The target was Terminal repeat-encoded protein.

Target sequence: MKGLIIMCLKDLIEDYINQDKEIIITVTSTKVIIEADYDVICLPKSKIDIDDLKAYVYGFNRFNIEQIVLKGVE

Starting antibody Fv, with heavy (HC) and light (LC) chains each numbered sequentially: VH: QVQLVESGAEVKKPGSSVKVSCKASGGIFDDFIISWVRQAPGRGLEWMGRFIPVNDKANYAQNFPGRVTITADKSTSTVYMELRSLTSDDTAVYYCARIEGRTIFDVWGQGTMVTVSS VL: AIRMTQSPSTLSASVGDRVTITCRASQTIKKYLAWYQQKPGKAPKLLIYDASTLQSGVPSRFSGSGSGTEFTLTISSLQPDDFATYYCQQSYISAPVTFGQGTRLEIK

This is the structural model for those sequences.
């Protein structure tokens, strides 16, 4: 089920990028917190493949004009 | 078991300020994105702003320009909302509420009645 | 800001009735709508999120539907505990968060 949730999350991130929003993704011990300008989404970390998310974000950063920042991760 | 417990009722004079506290328990404080929502007697719900602990940042509703400050003390797991330059229109119950998912409020404090009268 | 308008403002009904409350958004909010129940002197209680997903512990007589700009909350068989004020809330935009003006459901 993590794969289905990460696909929806990737679609959300793409939608924010298409809206020219600055995205900050913070991974805590229990949550993934996504801020896009003033929008905030707080998702359970247990339902998200964090390594897949990091790989997607870093790959996406090579191809876009917006900054994506990971915080709260070692 | 997650709880939000607010400070007690306040009676204030016009022109003064009020600071309401919201103590979070039953989880890791950095996960508690807290909004403040108020409700005047017999009225609906009005969002005031929120605090995001991991970024130490707050965002505010435009209809309280310069009057609201939301802060936190991580050592006590407490979020504060200060509303300045009070008028009788600020008489309301003030709730803190936790954001979950896509900005839904799954846990609420019990509410703090603030009465502004001369 | 996304304006949320509920109808009716007040609804009188009897125990056992099927009731429907409507919420309209000023622009599309996709499925991102929540419903809350509030009783006098108490904080709101989350009933439904994402238009139709029931919050844990909420009785199955509550249901939600809709997408885009039109949403409904339905109580299939009204119980005495259900007399309260109901609010919709768009969860599409986080700043500002906006609520409907409320629907007061009272005993006929």
């Amino acid at each position: 089920m993590k794969g289905l949730i990460i696909m929806c999350l990737k679609d959300l991130i793409e939608d924010y990028i298409n809206q020219d929003k600055e995205i900050i993704i913070t991974v805590t011990s229990t949550k993934v917190i996504i801020e896009a300008d003033y929008d905030v989404i707080c998702l359970p970390k247990s339902k998200i493949d964090i390594d897949d998310l990091k790989a997607y974000v870093y790959g996406f950063n090579r191809f876009n004009i917006e900054q994506i920042v990971l915080k709260g991760v070692e | 078991q997650v709880q939000l417990v607010e400070s007690g009722a306040e009676v204030k004079k016009p022109g003064s300020s009020v600071k309401v506290s919201c103590k979070a328990s039953g989880g890791i404080f950095d996960d508690f994105i807290i909004s403040w929502v108020r409700q005047a007697p017999g009225r609906g719900l009005e969002w005031m702003g929120r605090f995001i602990p991991v970024n130490d940042k707050a965002n505010y509703a435009q209809n309280f320009p310069g009057r609201v400050t939301i802060t936190a003390d991580k050592s006590t797991s407490t979020v504060y909302m200060e509303l300045r330059s009070l008028t009788s229109d600020d008489t309301a119950v003030y709730y803190c509420a936790r954001i979950e998912g896509r900005t839904i409020f799954d846990v609420w404090g019990q509410g703090t009645m603030v009465t502004v009268s001369s | 800001a996304i304006r949320m308008t509920q109808s009716p403002s007040t609804l009188s009904a009897s125990v056992g009735d099927r009731v429907t409350i409507t919420c309209r958004a000023s622009q599309t909010i996709k499925k991102y709508l929540a419903w809350y129940q509030q009783k006098p002197g108490k904080a709101p209680k989350l009933l439904i999120y994402d238009a139709s997903t029931l919050q844990s512990g909420v009785p199955s007589r509550f249901s939600g539907s809709g997408s885009g700009t039109e949403f409904t909350l339905t109580i299939s068989s009204l119980q005495p505990d259900d007399f309260a004020t109901y609010y919709c809330q768009q969860s599409y935009i986080s700043a500002p968060v906006t609520f409907g003006q409320g629907t007061r459901l009272e005993i006929k």

All structures and binding effects described here were computed, and they would need to be confirmed by experiment.

## Variant 1: HC 28 and 31

HC p.Ile28Leu and HC p.Asp31Arg both altered CDR-H1. HC Ile28 had grazed Ser29 and Thr30 in a target loop, while HC Asp31 had hydrogen-bonded to target Thr28 and Thr30 and rested against target Lys31. The pair was predicted to be severely damaging relative to the starting design, which remained the reference. No reliable binding pose emerged. Arginine may have disrupted the hydrogen bonds and repelled the target lysine, although the two swaps were not separated.

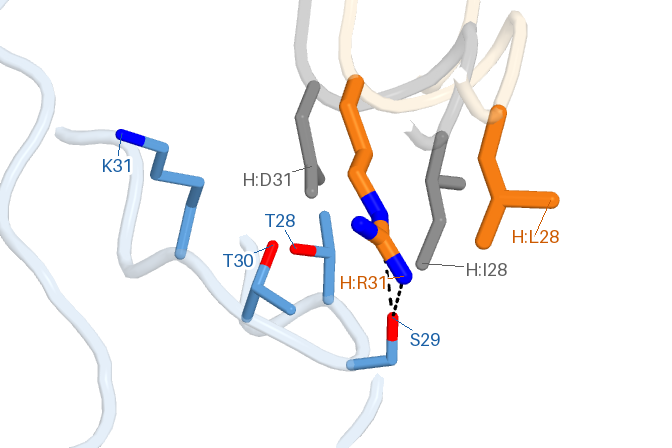
HC p.Asp31Arg and HC p.Ile28Leu near target Thr28, Ser29, Thr30 and Lys31, with old side chains gray, new ones orange and target residues blue. The close-ups each come from a single predicted structure, whose polar contacts are dashed; only those that persist from model to model count as bonds in the text.

## Variant 2: HC 28 and 55

HC p.Ile28Thr, at the edge of the same target loop, was combined with HC p.Asn55Phe in CDR-H2, where the asparagine had hydrogen-bonded to Glu35 on a target strand. This variant was far inferior by the score and was dropped. The model could not place it with confidence. A bulky, nonpolar ring beside a carboxylate was a plausible cause, but this pairing alone could not establish that.

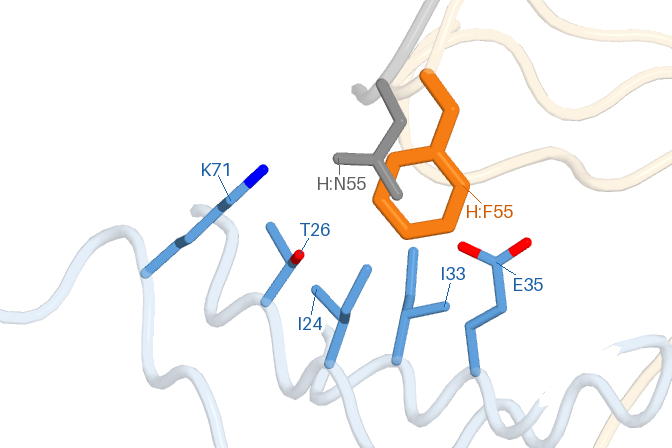
HC p.Asn55Phe with target Ile24, Thr26, Ile33, Glu35 and Lys71.

## Variant 3: HC 55

HC p.Asn55His replaced the same partner of target Glu35. The swap was predicted to be tolerated, with no clear gain, so the reference stood. Histidine hydrogen-bonded to both Glu35 and Thr26 of the target. HC Asp31 gained a bond to target Ser29, while HC Val54 lost contact with target Ile33. A polar ring could apparently do the asparagine's job.

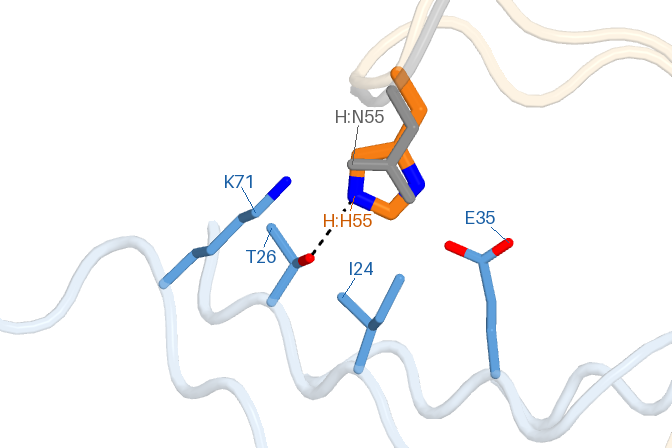
HC p.Asn55His with target Ile24, Thr26, Glu35 and Lys71.

## Variant 4: HC 28 and 50

HC p.Ile28Thr, replacing the light contact with target Ser29 and Thr30, accompanied HC p.Arg50Trp in CDR-H2. The arginine had hydrogen-bonded to the backbone of target Tyr38 and lain against target Val40. Predicted to be advantageous, the pair became the new reference.

Tryptophan kept both interactions, and the threonine made no stable contact. New packing joined HC Ile33 to target Val40, HC Trp47 to target Tyr38 and HC Val54 to target Thr28. HC Val54 left target Ile33, and LC Ser94 lost its bond to the target Val40 backbone. Closer nonpolar packing may have helped, though neither swap could be credited alone.

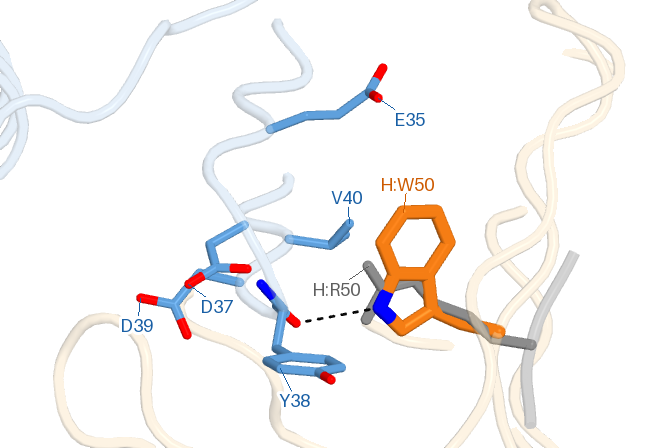
HC p.Arg50Trp with target Glu35, Asp37, Tyr38, Asp39 and Val40.

## Variant 5: HC 31 and 103

HC p.Asp31Tyr changed the partner of target Thr28, Thr30 and Lys31. HC p.Thr103Tyr changed a CDR-H3 residue that had hydrogen-bonded to the backbone of target Val40, partly through its own backbone. By the score, the result was far inferior to the reference and was discarded. No convincing pose was found. Either large ring could have crowded a site suited to a short polar side chain.

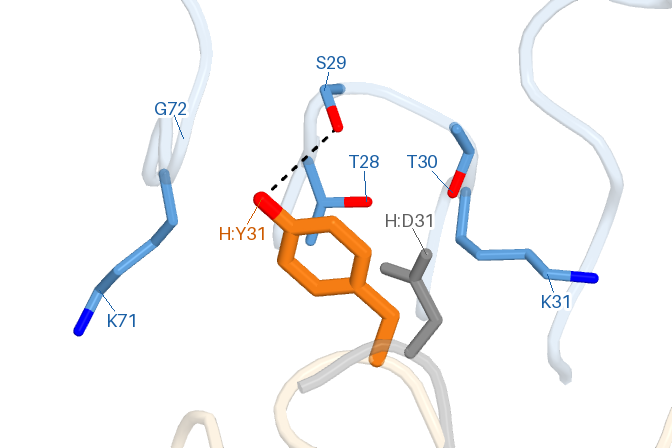
HC p.Asp31Tyr with target Thr28, Ser29, Thr30 and Lys31.

## Variant 6: LC 93

LC p.Ile93Thr removed a CDR-L3 side chain that had leaned on Asp15 and Tyr16 in a target helix. The score was essentially unchanged, and the isoleucine stayed. Threonine only brushed target Asp39, and several other contacts shifted: LC Ser94 gained packing against that aspartate, while HC Trp47 left target Tyr38. The isoleucine's helix contact therefore seemed dispensable.

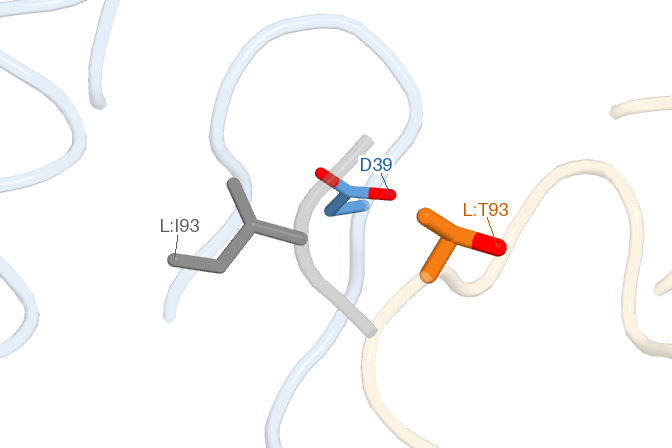
LC p.Ile93Thr near target Asp39, with the old binder overlaid on the new pose.

## Variant 7: HC 52

HC p.Ile52Met altered a CDR-H2 residue lying against target Ile33 and Glu35. It was predicted to be tolerated but did not displace the reference. Methionine covered the same residues, suggesting that a flexible hydrophobic chain served equally well. HC Lys57 came into contact with target Glu35, while HC Asn55 lost its hydrogen bond there at no evident net cost.

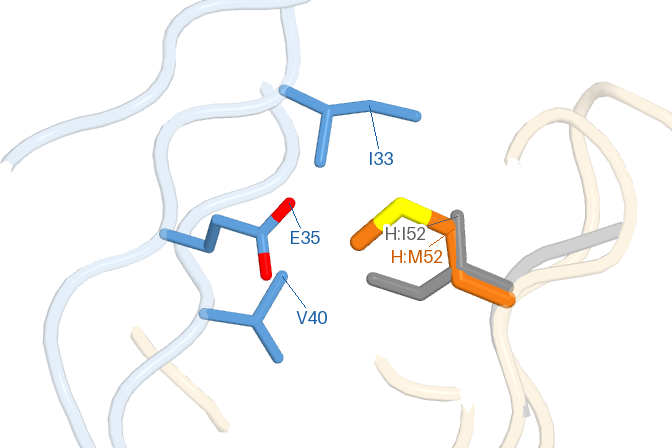
HC p.Ile52Met with target Ile33, Glu35 and Val40.

## Variant 8: HC 102

In CDR-H3, HC p.Arg102Ile replaced a side chain resting on target Ile41. The variant scored level with the reference and was not kept. Isoleucine touched both Ile41 and Leu12 of the target, but HC Thr103 lost its main-chain bond with target Val40, and HC Trp47 and HC Gln62 left target Tyr38. These losses may have offset the added hydrophobic contact.

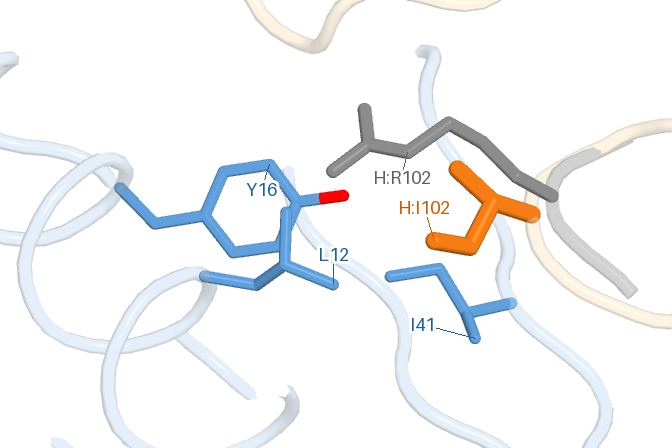
HC p.Arg102Ile with target Leu12, Tyr16 and Ile41.

## Variant 9: HC 33 and 52

HC p.Ile33Gln in CDR-H1 came with HC p.Ile52Val. HC Ile33 had nestled against target Ile33, Val40 and Cys42, and HC Ile52 against target Ile33 and Glu35. Together the swaps were predicted to be highly damaging, and both were rejected. The complex had no dependable pose. One polar replacement and one shorter one probably left this hydrophobic strand surface poorly covered, though their individual shares were unknown.

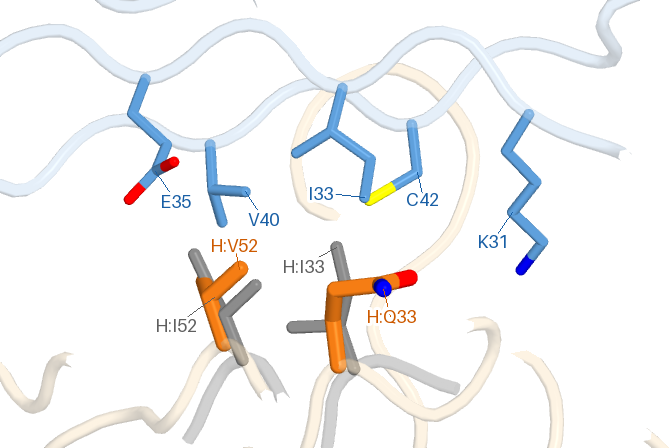
HC p.Ile33Gln and HC p.Ile52Val with target Lys31, Ile33, Glu35, Val40 and Cys42.

## Variant 10: HC 50 and 53

HC p.Trp50Arg restored the original residue where tryptophan had bonded to the target Tyr38 backbone and touched target Val40. Nearby, HC p.Pro53Ile replaced a proline with no stable target contact. This combination was superior by the score and became the reference.

Arginine made the same contacts as tryptophan, and the isoleucine stayed clear of the target. HC Asp31 gained a bond to the target Thr30 backbone, while LC Ser94 regained its bond to the target Val40 backbone and packed against target Asp39. Some packing on target Val40, Tyr38 and Thr26 disappeared. Removing proline may have let CDR-H2 settle differently, but that swap was not isolated.

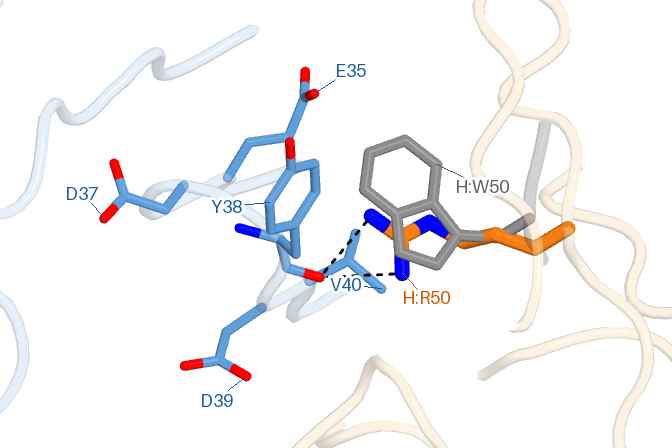
HC p.Trp50Arg with target Glu35, Asp37, Tyr38, Asp39 and Val40.

## Variant 11: HC 33

HC p.Ile33Tyr enlarged the residue sitting on target Ile33 and Cys42. The prediction was that it would be severely damaging, so the reference was retained. No trustworthy pose remained. Taken with the glutamine in variant 9, this suggested that the site needed a compact, nonpolar side chain.

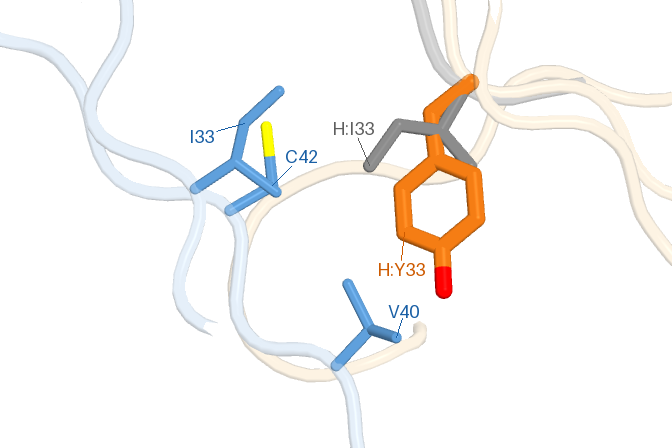
HC p.Ile33Tyr with target Ile33, Val40 and Cys42.

## Variant 12: HC 57

HC p.Lys57Tyr replaced a CDR-H2 lysine that had formed a salt bridge with target Glu35. The swap was predicted to be neutral and was not carried forward. Tyrosine scarcely reached the glutamate, and HC Val54 regained contact with target Thr26. The salt bridge probably contributed little, as is common for ion pairs near solvent.

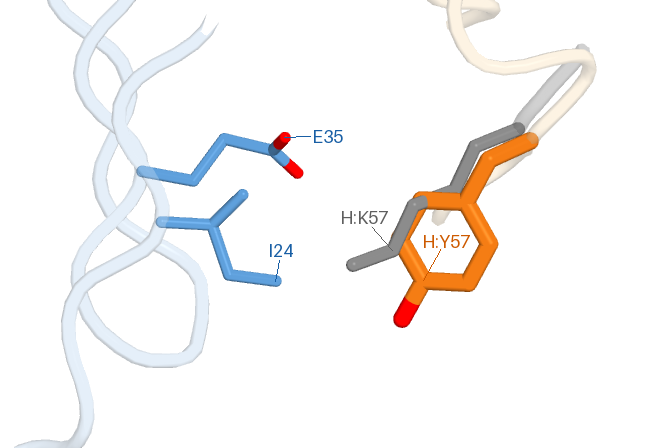
HC p.Lys57Tyr with target Ile24 and Glu35.

## Variant 13: LC 94

LC p.Ser94Arg altered a CDR-L3 serine that had packed against target Asp39, bonded to it through its own backbone, and hydrogen-bonded to the target Val40 backbone. The variant was inferior by the score and was set aside. Arginine preserved only the backbone bond to target Asp39. Despite its complementary charge, the long side chain apparently could not reproduce the close fit of a small hydroxyl.

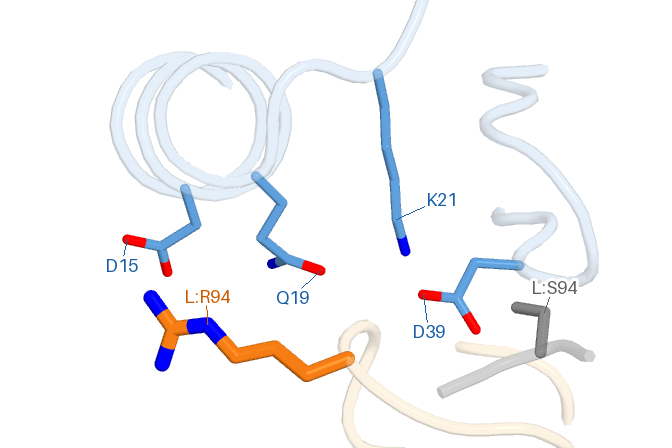
LC p.Ser94Arg near target Asp15, Gln19, Lys21 and Asp39, with the old binder overlaid on the new pose.

## Variant 14: HC 31 and LC 94

HC p.Asp31Pro was paired with LC p.Ser94Tyr. The aspartate had hydrogen-bonded to target Thr28, Ser29 and Thr30 and touched target Lys31, while the serine had engaged target Asp39 and Val40. The swaps were predicted to be very damaging together, leaving the reference in place. Proline still touched target Thr28 and Lys31 but made no hydrogen bonds. Tyrosine kept only the backbone bond to target Asp39. Losses at both polar sites likely outweighed a new contact between HC Asn59 and target Tyr38.

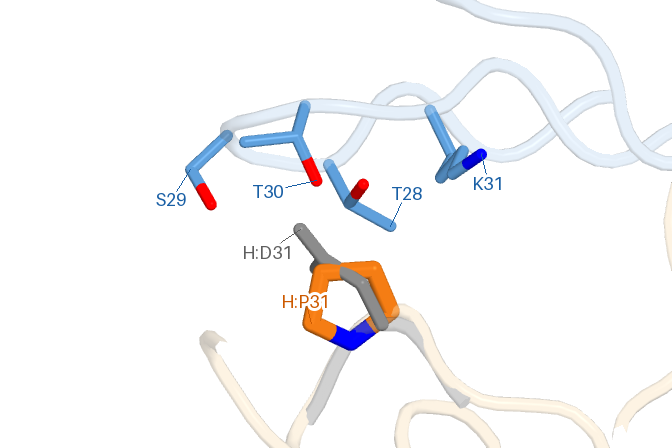
HC p.Asp31Pro with target Thr28, Ser29, Thr30 and Lys31.

## Variant 15: HC 55

HC p.Asn55Phe, this time alone, replaced the hydrogen-bond partner of target Glu35. It was far inferior by the score, and asparagine was retained. The ring lay across target Thr26, Ile33 and Glu35, while HC Ile33 lost contact with target Ile33 and HC Ile52 shifted from target Glu35 to Val40. Because histidine had been tolerated, and the hydrogen bond had been expendable in variant 7, the likely problem was a nonpolar ring covering the carboxylate and disturbing neighbouring packing.

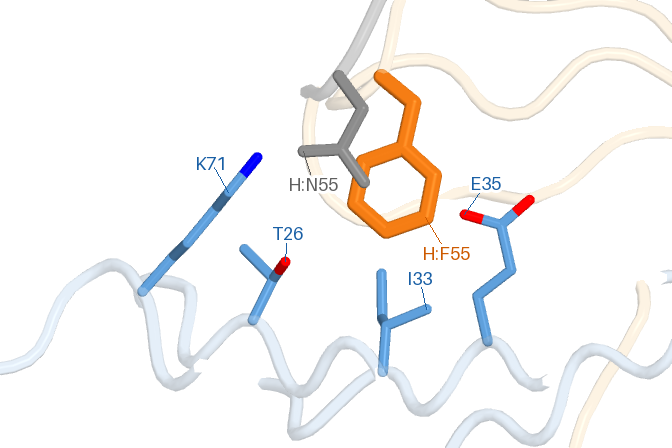
HC p.Asn55Phe with target Thr26, Ile33, Glu35 and Lys71.

## Variant 16: HC 56

HC p.Asp56Gly removed a CDR-H2 side chain that had made no lasting target contact. The swap was predicted to be advantageous and was adopted into the reference. Glycine made no contact either, and the only gain was a hydrogen bond from HC Arg102 to target Tyr16. Local contacts did not explain the result. Glycine may have eased the loop's turn, or removing a negative charge may have suited the acidic surface around target Glu35.

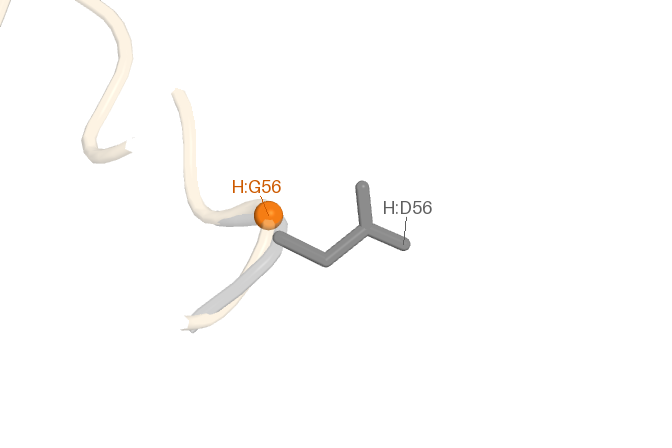
Close-up of HC p.Asp56Gly, with no target residue near enough to be drawn.

## The resulting design

Variant 16 was the best overall, far superior to the start by the score and with a confidently modelled interface. It carried HC p.Ile28Thr, HC p.Pro53Ile and HC p.Asp56Gly, none of which made steady contact with the target.

Final sequence: VH: QVQLVESGAEVKKPGSSVKVSCKASGGTFDDFIISWVRQAPGRGLEWMGRFIIVNGKANYAQNFPGRVTITADKSTSTVYMELRSLTSDDTAVYYCARIEGRTIFDVWGQGTMVTVSS VL: AIRMTQSPSTLSASVGDRVTITCRASQTIKKYLAWYQQKPGKAPKLLIYDASTLQSGVPSRFSGSGSGTEFTLTISSLQPDDFATYYCQQSYISAPVTFGQGTRLEIK

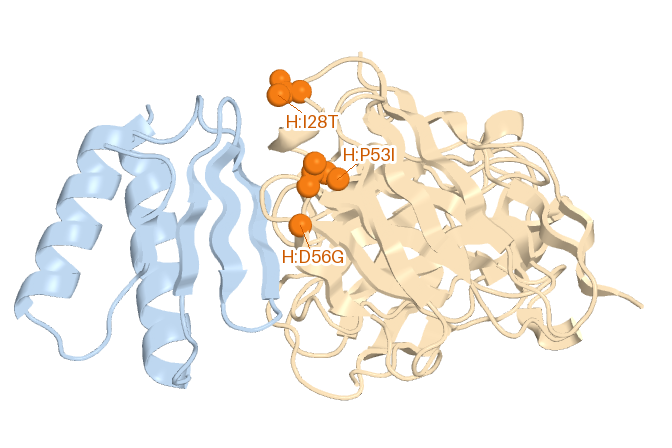
The whole final complex, with the target pale blue, the binder pale orange and side chains differing from the start as orange spheres.

## What the predictions favored

The predictions favored a compact hydrophobe at HC 33 against target Ile33 and Cys42, supported by isoleucine or methionine at HC 52. They favored short polar residues on either side: aspartate at HC 31 for the target's Thr28–Thr30 loop, and serine at LC 94 for target Asp39 and Val40. Beside target Glu35, HC 55 suited asparagine or histidine, and HC 50 could bond to the target Tyr38 backbone with either arginine or tryptophan.

The best design also kept backbone bonding between HC Gly101 and target Cys42, the bond from HC Thr103 to target Val40, and salt bridges from HC Glu100 to target Lys31 and LC Lys30 to target Asp15, although none was probed on its own. HC 57, HC 102 and LC 93 were more permissive.

The predictions argued against tyrosine at HC 33, phenylalanine at HC 55 and large side chains at LC 94. Every variant replacing HC Asp31 also fared badly, though each carried a second swap. Overall, they favored preserving these close-fitting contacts and adjusting the loop residues around them.